Fitting a minibinder to precorrin-8X methylmutase

How do you grip a surface that mixes greasy side chains with hydroxyls and backbone groups? Covering the greasy parts releases water and favors binding, but a polar group buried along the way needs a new hydrogen-bond partner. That is the problem posed by this site on a CobH/CbiC domain-containing protein from Alphaproteobacteria, a precorrin-8X methylmutase of cobalamin biosynthesis. Every structure and binding outcome here is computed, not measured.

The target: MSLNYIKNPDEIYQRSFEIVQNEADLSRFGTEEAKVATRIIHASGMPEICNDLKFSPTVINEVLSAISRNAKIICDCNMVTSGISISNDSNLRAHCFLDHPSVLSIANIEQTTRSAAQVTLWREHQAGAIIVIGNAPTALFRIIEEIESGAPMPSAILGFPVGFVGAAESKEALAKTTLKIPHITLFGRRGGSAIAAAAINALIRISIGQDTE

The starting 72-residue helical binder: MSLREELLEQFREYLRRKGPKYEPLIEEFIAELERLMADASDEESYMMMFFFLSVFGLADFFDEFNRRRRSR

Each mutant is built from, and compared with, the best design so far, called the template. Substitutions are always in the binder.

Mutant 1. The Tyr46His variant is predicted to bring no gain and no loss. Histidine rests against target Tyr5 just as tyrosine does, so a smaller ring seems sufficient here. Binder Glu28 loses contact with target Met79 at no evident cost. The template stays.

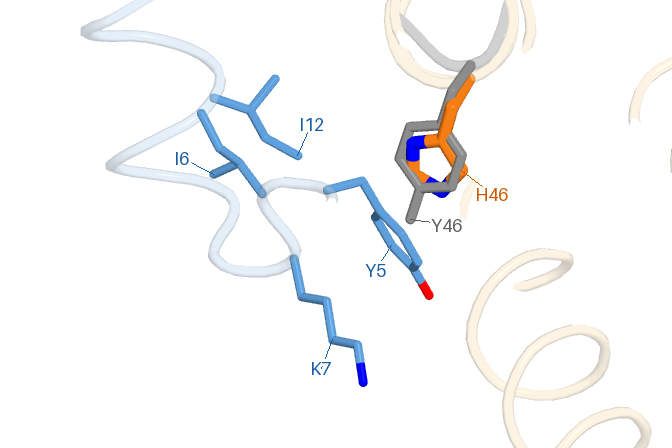
Tyr46His near target Tyr5 and Ile12, with the old side chain in gray, the new one in orange and target residues in blue. Each close-up shows one of several predicted models, with close polar atoms joined by dashes; the text follows the consensus of the predictions, so the two can differ.

Mutant 2. By the model's reckoning, Phe29Lys with Phe65Tyr makes a far weaker binder. Originally, Phe29 lies against target Met79 and Phe65 only grazes target Tyr5. The mutant cannot be placed reliably on the target. A charge beside the greasy methionine is a plausible culprit, but the two substitutions are not separated.

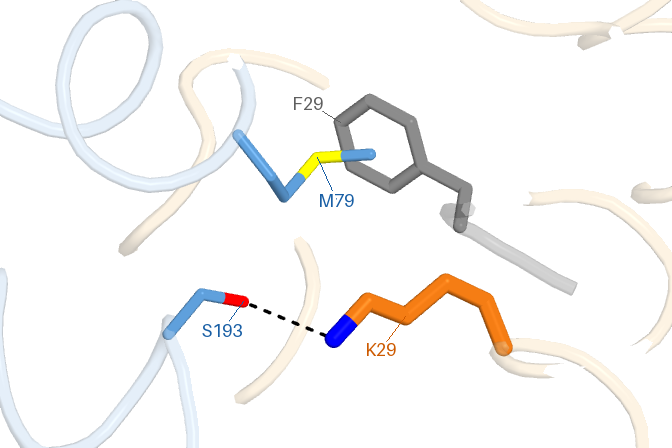
Phe29Lys with target Met79 and Ser193.

Mutant 3. After Glu32Gln and Met47Arg, predicted affinity is level with the template's. Like glutamate, Gln32 touches target Met79 and hydrogen-bonds to target Ser193 and its backbone, and it adds a bond to the target's Gly134 backbone. Met47 only brushes target Arg15 and Ile19, whereas Arg47 bonds to the target's Gly45 backbone. The extra bonds bring no net gain, and neither substitution is kept.

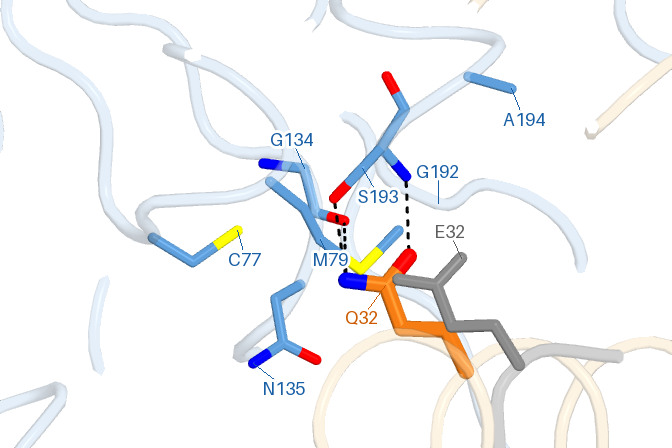
Glu32Gln among target Met79, Gly134, Asn135 and Ser193.

Mutant 4. Tyr46Trp with Arg69Val is expected to lower affinity sharply. The larger ring leaves target Tyr5 for Met1, Leu3 and Ile6 at the target's N-terminus. Val69 also meets target Leu3, in a region that arginine only skims. Meanwhile, binder Glu32 loses its hydrogen bonds to target Ser193, which may outweigh the new greasy contacts.

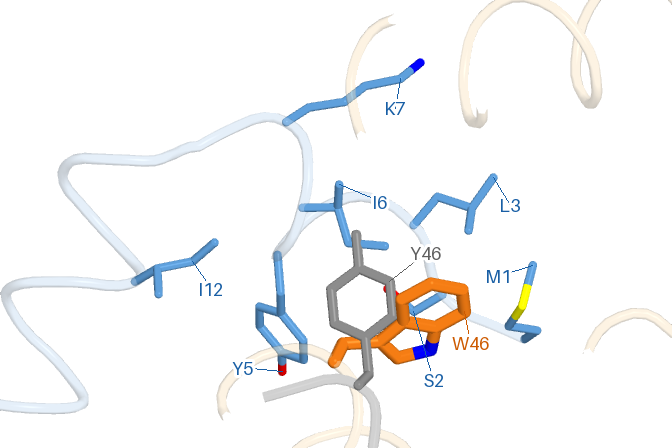
Tyr46Trp near target Met1, Leu3, Tyr5 and Ile6.

Mutant 5. Here's my read on Phe51Ile with Phe56Gln: a large predicted loss. In the template, Phe51 touches target Ile12, Tyr13, Ser16 and His42, while Phe56 covers target Met79, Gly83, Ser193 and Ala194. With both rings gone from the binder's third helix, no trustworthy complex emerges. Either substitution could be responsible.

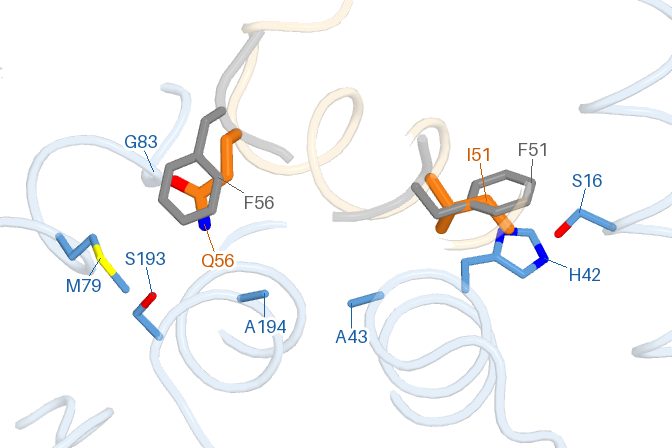
Phe51Ile and Phe56Gln with target Ser16, His42, Met79 and Ala194.

Mutant 6. The Lys18Arg and Phe29Leu variant is a drop, with much weaker modelled binding. Position 18 makes no lasting target contact with either side chain. Leu29 still reaches target Met79, but binder Glu32 and Phe52 lose touch with that methionine, and binder Leu25 shifts onto it from target Asn78.

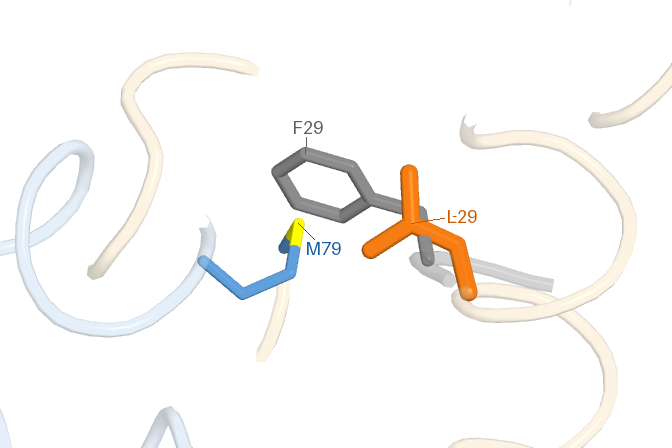
Phe29Leu beside target Met79.

Mutant 7. The model reckons Phe29Leu alone a far weaker binder than the template, so this substitution is enough to explain the previous loss. Leucine keeps the contact with target Met79, yet binder Leu25 again leaves target Asn78 and binder Glu32 leaves the methionine. Methionine sulfur interacts well with aromatic rings, and the phenylalanine may also hold its neighbors in place.

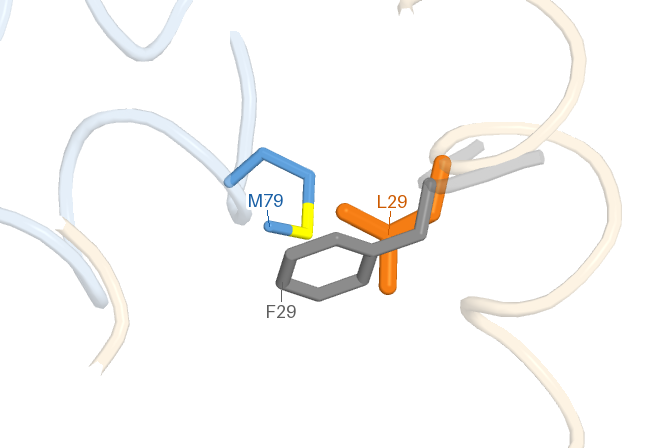
Phe29Leu as a single substitution, with target Met79.

Mutant 8. After Glu32Asp, the binder is predicted to lose affinity. Aspartate has the same charge but is one methylene shorter. It keeps a hydrogen bond to target Ser193, while losing the bond to that residue's backbone and the contacts with target Met79 and Gly192. Since the equally long glutamine was tolerated in mutant 3, reach probably matters more than charge.

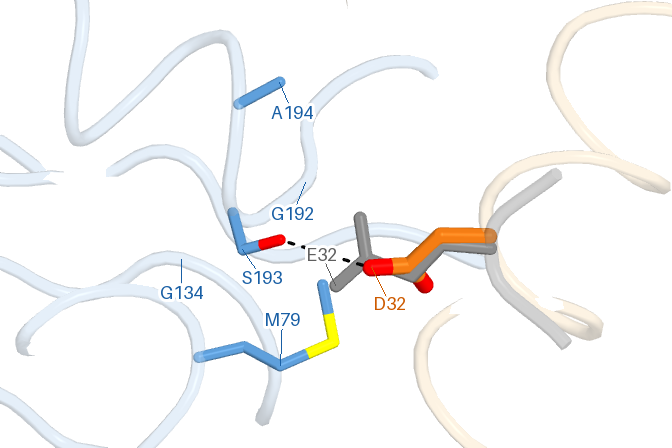
Glu32Asp with target Met79, Gly192 and Ser193.

Mutant 9. Leu3Ile is expected to leave affinity intact. Both isomers touch the target's own Leu3, and this contact in the binder's first helix seems indifferent to where the side chain branches. The template is unchanged.

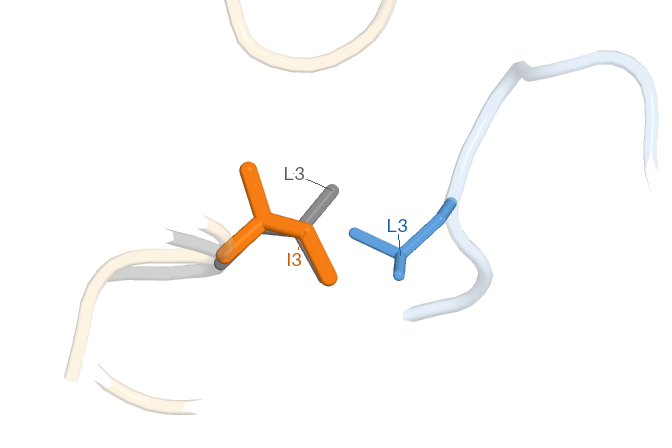
Binder Leu3Ile beside the target's Leu3.

Mutant 10. My read on Ala38Glu with Met48Arg: a computed gain in affinity. Position 38, in a loop, has no stable target contact before or after. Arg48 lies against target Met46 as methionine did, presumably using its hydrocarbon stem. These contacts do not explain the gain, and neither substitution can take sole credit. Both enter the new template.

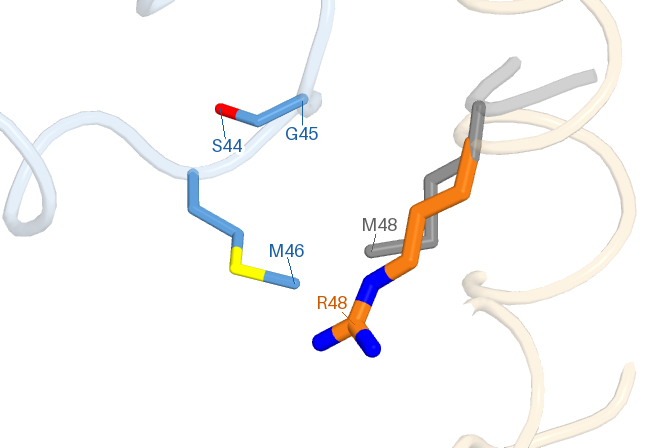
Met48Arg with target Ser44, Gly45 and Met46.

Mutant 11. The Phe29Leu and Phe52Tyr variant is a drop, predicted to bind far worse. Tyr52 stays on target Ala194 and gains a hydrogen bond to target Ser193, but gives up phenylalanine's contact with target Met79. Leu29 still touches that methionine. Because Phe29Leu was already costly alone, all we learn about the tyrosine is that it offers no rescue.

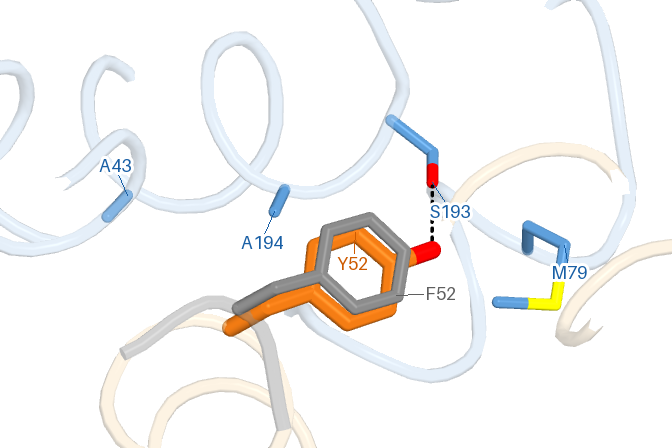
Phe52Tyr with target Ala43, Met79, Ser193 and Ala194.

Mutant 12. By the model's reckoning, Arg48Glu is a much weaker binder. Arginine's contact with target Met46 disappears, glutamate finds no regular partner, and binder Phe51 separates from target His42. Methionine and arginine both offer a longer nonpolar stretch, so glutamate may be too short on grease, wrongly charged, or both.

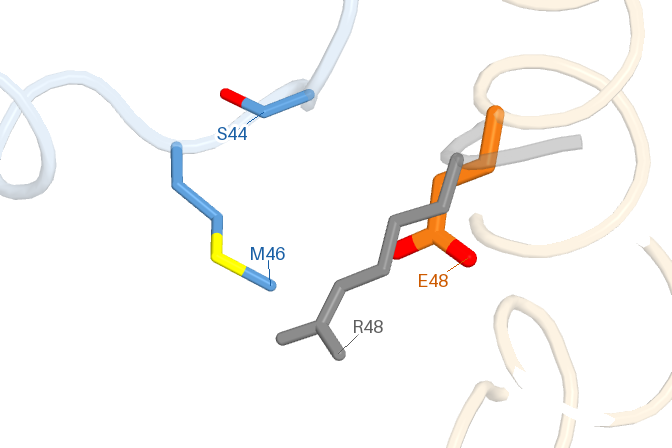
Arg48Glu near target Ser44 and Met46.

Mutant 13. After Phe29Ile, the model shows a loss in affinity, though a milder one than with leucine. Isoleucine maintains contact with target Met79, but binder Glu32 and Phe52 lose theirs, and binder Leu25 leaves target Asn78. A new salt bridge from binder Glu43 to target Arg15 does not make up the difference.

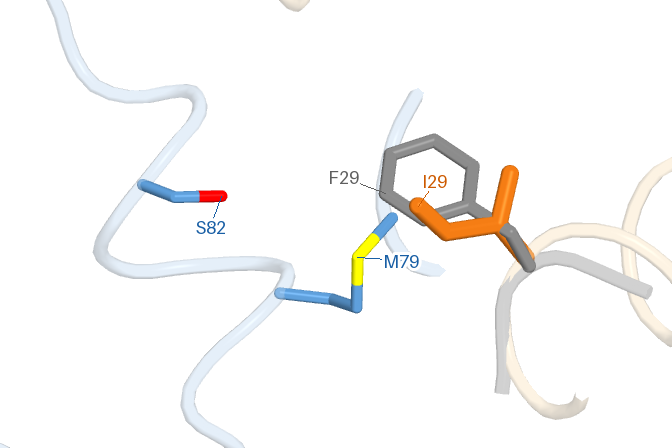
Phe29Ile with target Met79 and Ser82.

Mutant 14. Glu28Tyr is expected to lower affinity steeply. Glutamate makes only glancing contact with target Met79, and with tyrosine the model finds no dependable binding arrangement. The bulky ring may crowd this edge, but there are no reliable contacts to confirm that.

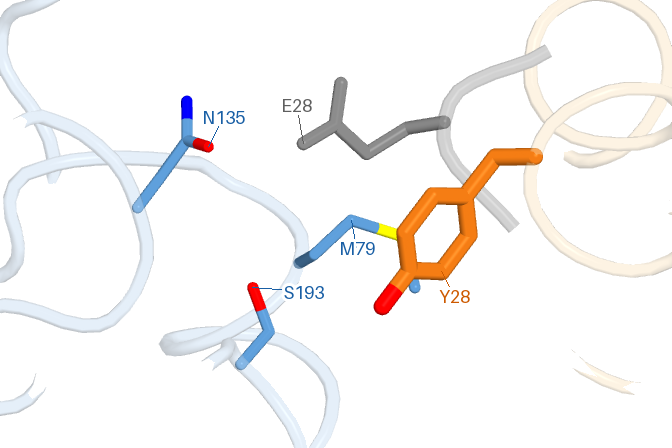
Glu28Tyr near target Met79, Asn135 and Ser193.

Mutant 15. My read on Phe29Val with Leu36Ile: a large modelled loss. Val29 still meets target Met79, but binder Glu32 and Phe52 come away from it. Leu36 brushes target Ser44 and Met46, and Ile36 brushes only the latter. The pattern resembles the other aliphatic replacements at position 29, although Ile36 may contribute.

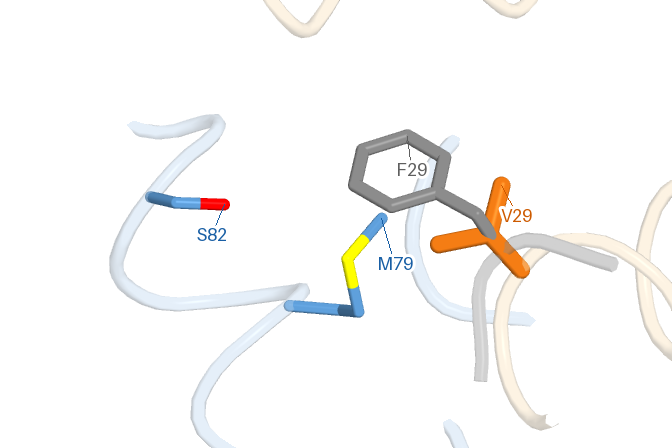
Phe29Val with target Met79 and Ser82.

Mutant 16. The Ser54Thr variant gives neither gain nor loss in predicted binding. Both side chains make only light contact with target Tyr13, so the added methyl apparently has little to bury. The template keeps its serine.

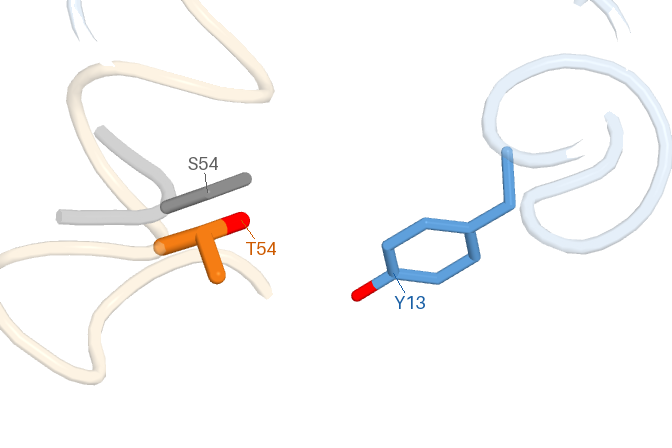
Ser54Thr beside target Tyr13.

Mutant 17. The model reckons Phe51Gly a stronger binder than the template. The ring's contacts with target Ile12, Ser16 and His42 give way to a faint touch on target His42 and Ala43. However, binder Phe52 now forms a backbone-to-backbone hydrogen bond with target Ala43, binder Met47 reaches target Ser16, and binder Arg48 reaches target Gly45. Removing the ring probably lets the helix settle closer, outweighing glycine's usual cost to helix stability. This becomes the template.

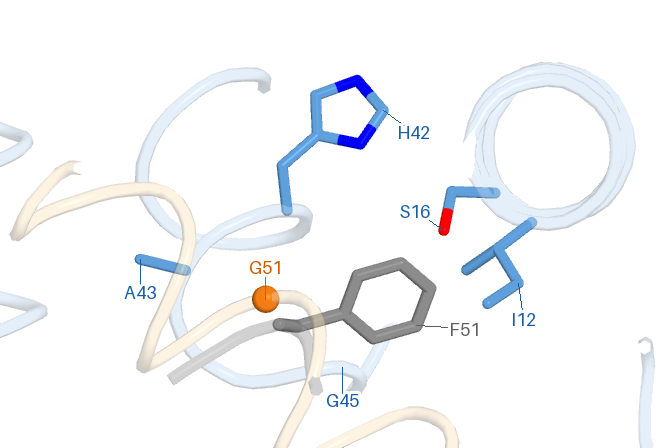
Phe51Gly with target Ile12, Ser16, His42 and Ala43.

Mutant 18. After Phe56Tyr, expected affinity is on a par with the template's. The ring stays against target Met79, Ser82, Gly83 and Ala194, and tyrosine adds hydrogen bonds to target Ser193 and the target's Met79 backbone. These may merely repay the cost of stripping water from its hydroxyl. Phenylalanine stays.

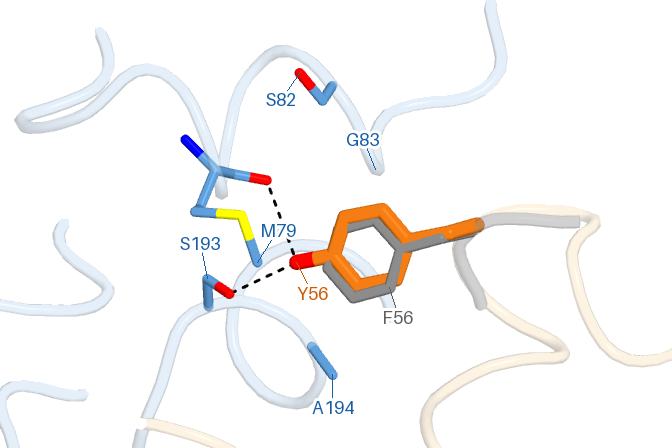
Phe56Tyr among target Met79, Ser82, Gly83, Ser193 and Ala194.

The best design overall is mutant 17, which carries Ala38Glu, Met48Arg and Phe51Gly. It is predicted to bind better than the starting design, with a confidently modelled interface.

Its sequence: MSLREELLEQFREYLRRKGPKYEPLIEEFIAELERLMEDASDEESYMRMFGFLSVFGLADFFDEFNRRRRSR

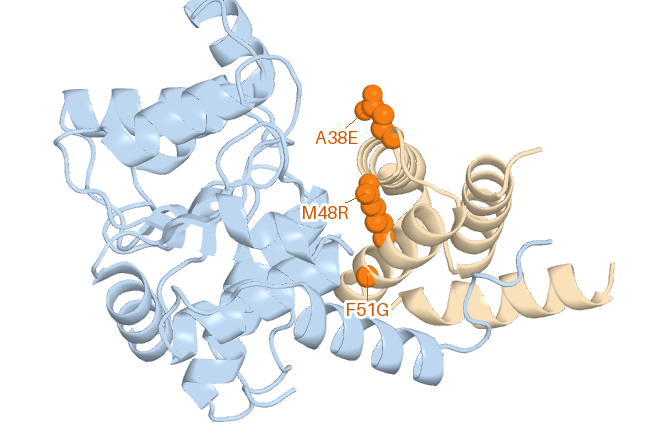
The final complex, with the target in pale blue, the binder in pale orange and side chains that differ from the start as orange spheres.

So what does this target want? The predictions favor an aromatic cluster around target Met79, built from binder Phe29, Phe52 and Phe56, with Leu25 alongside and Val55 on target Ala43 and Ala194. Phe29 has the strongest support, since every mutant that replaces it fares worse. Position 56 accepts tyrosine too. Next to this cluster, position 32 does best with a polar side chain long enough to bond to both target Ser193 and its backbone: glutamate, or possibly glutamine.

Along the third helix, the predictions favor a long side chain at 48 against target Met46, with arginine the choice when paired with Glu38. They prefer glycine to phenylalanine at 51, apparently so that the backbone can approach target Ala43. Binder Tyr46, Met47 and Phe50 cover the region around target Ile12, and histidine also serves at 46.

The predictions argue against aliphatic side chains at 29, tyrosine at 28, aspartate at 32 and glutamate at 48, and against the pairs Tyr46Trp with Arg69Val and Phe51Ile with Phe56Gln. Here, extra side-chain hydrogen bonds do not by themselves raise predicted affinity, and a close fit appears to count for more.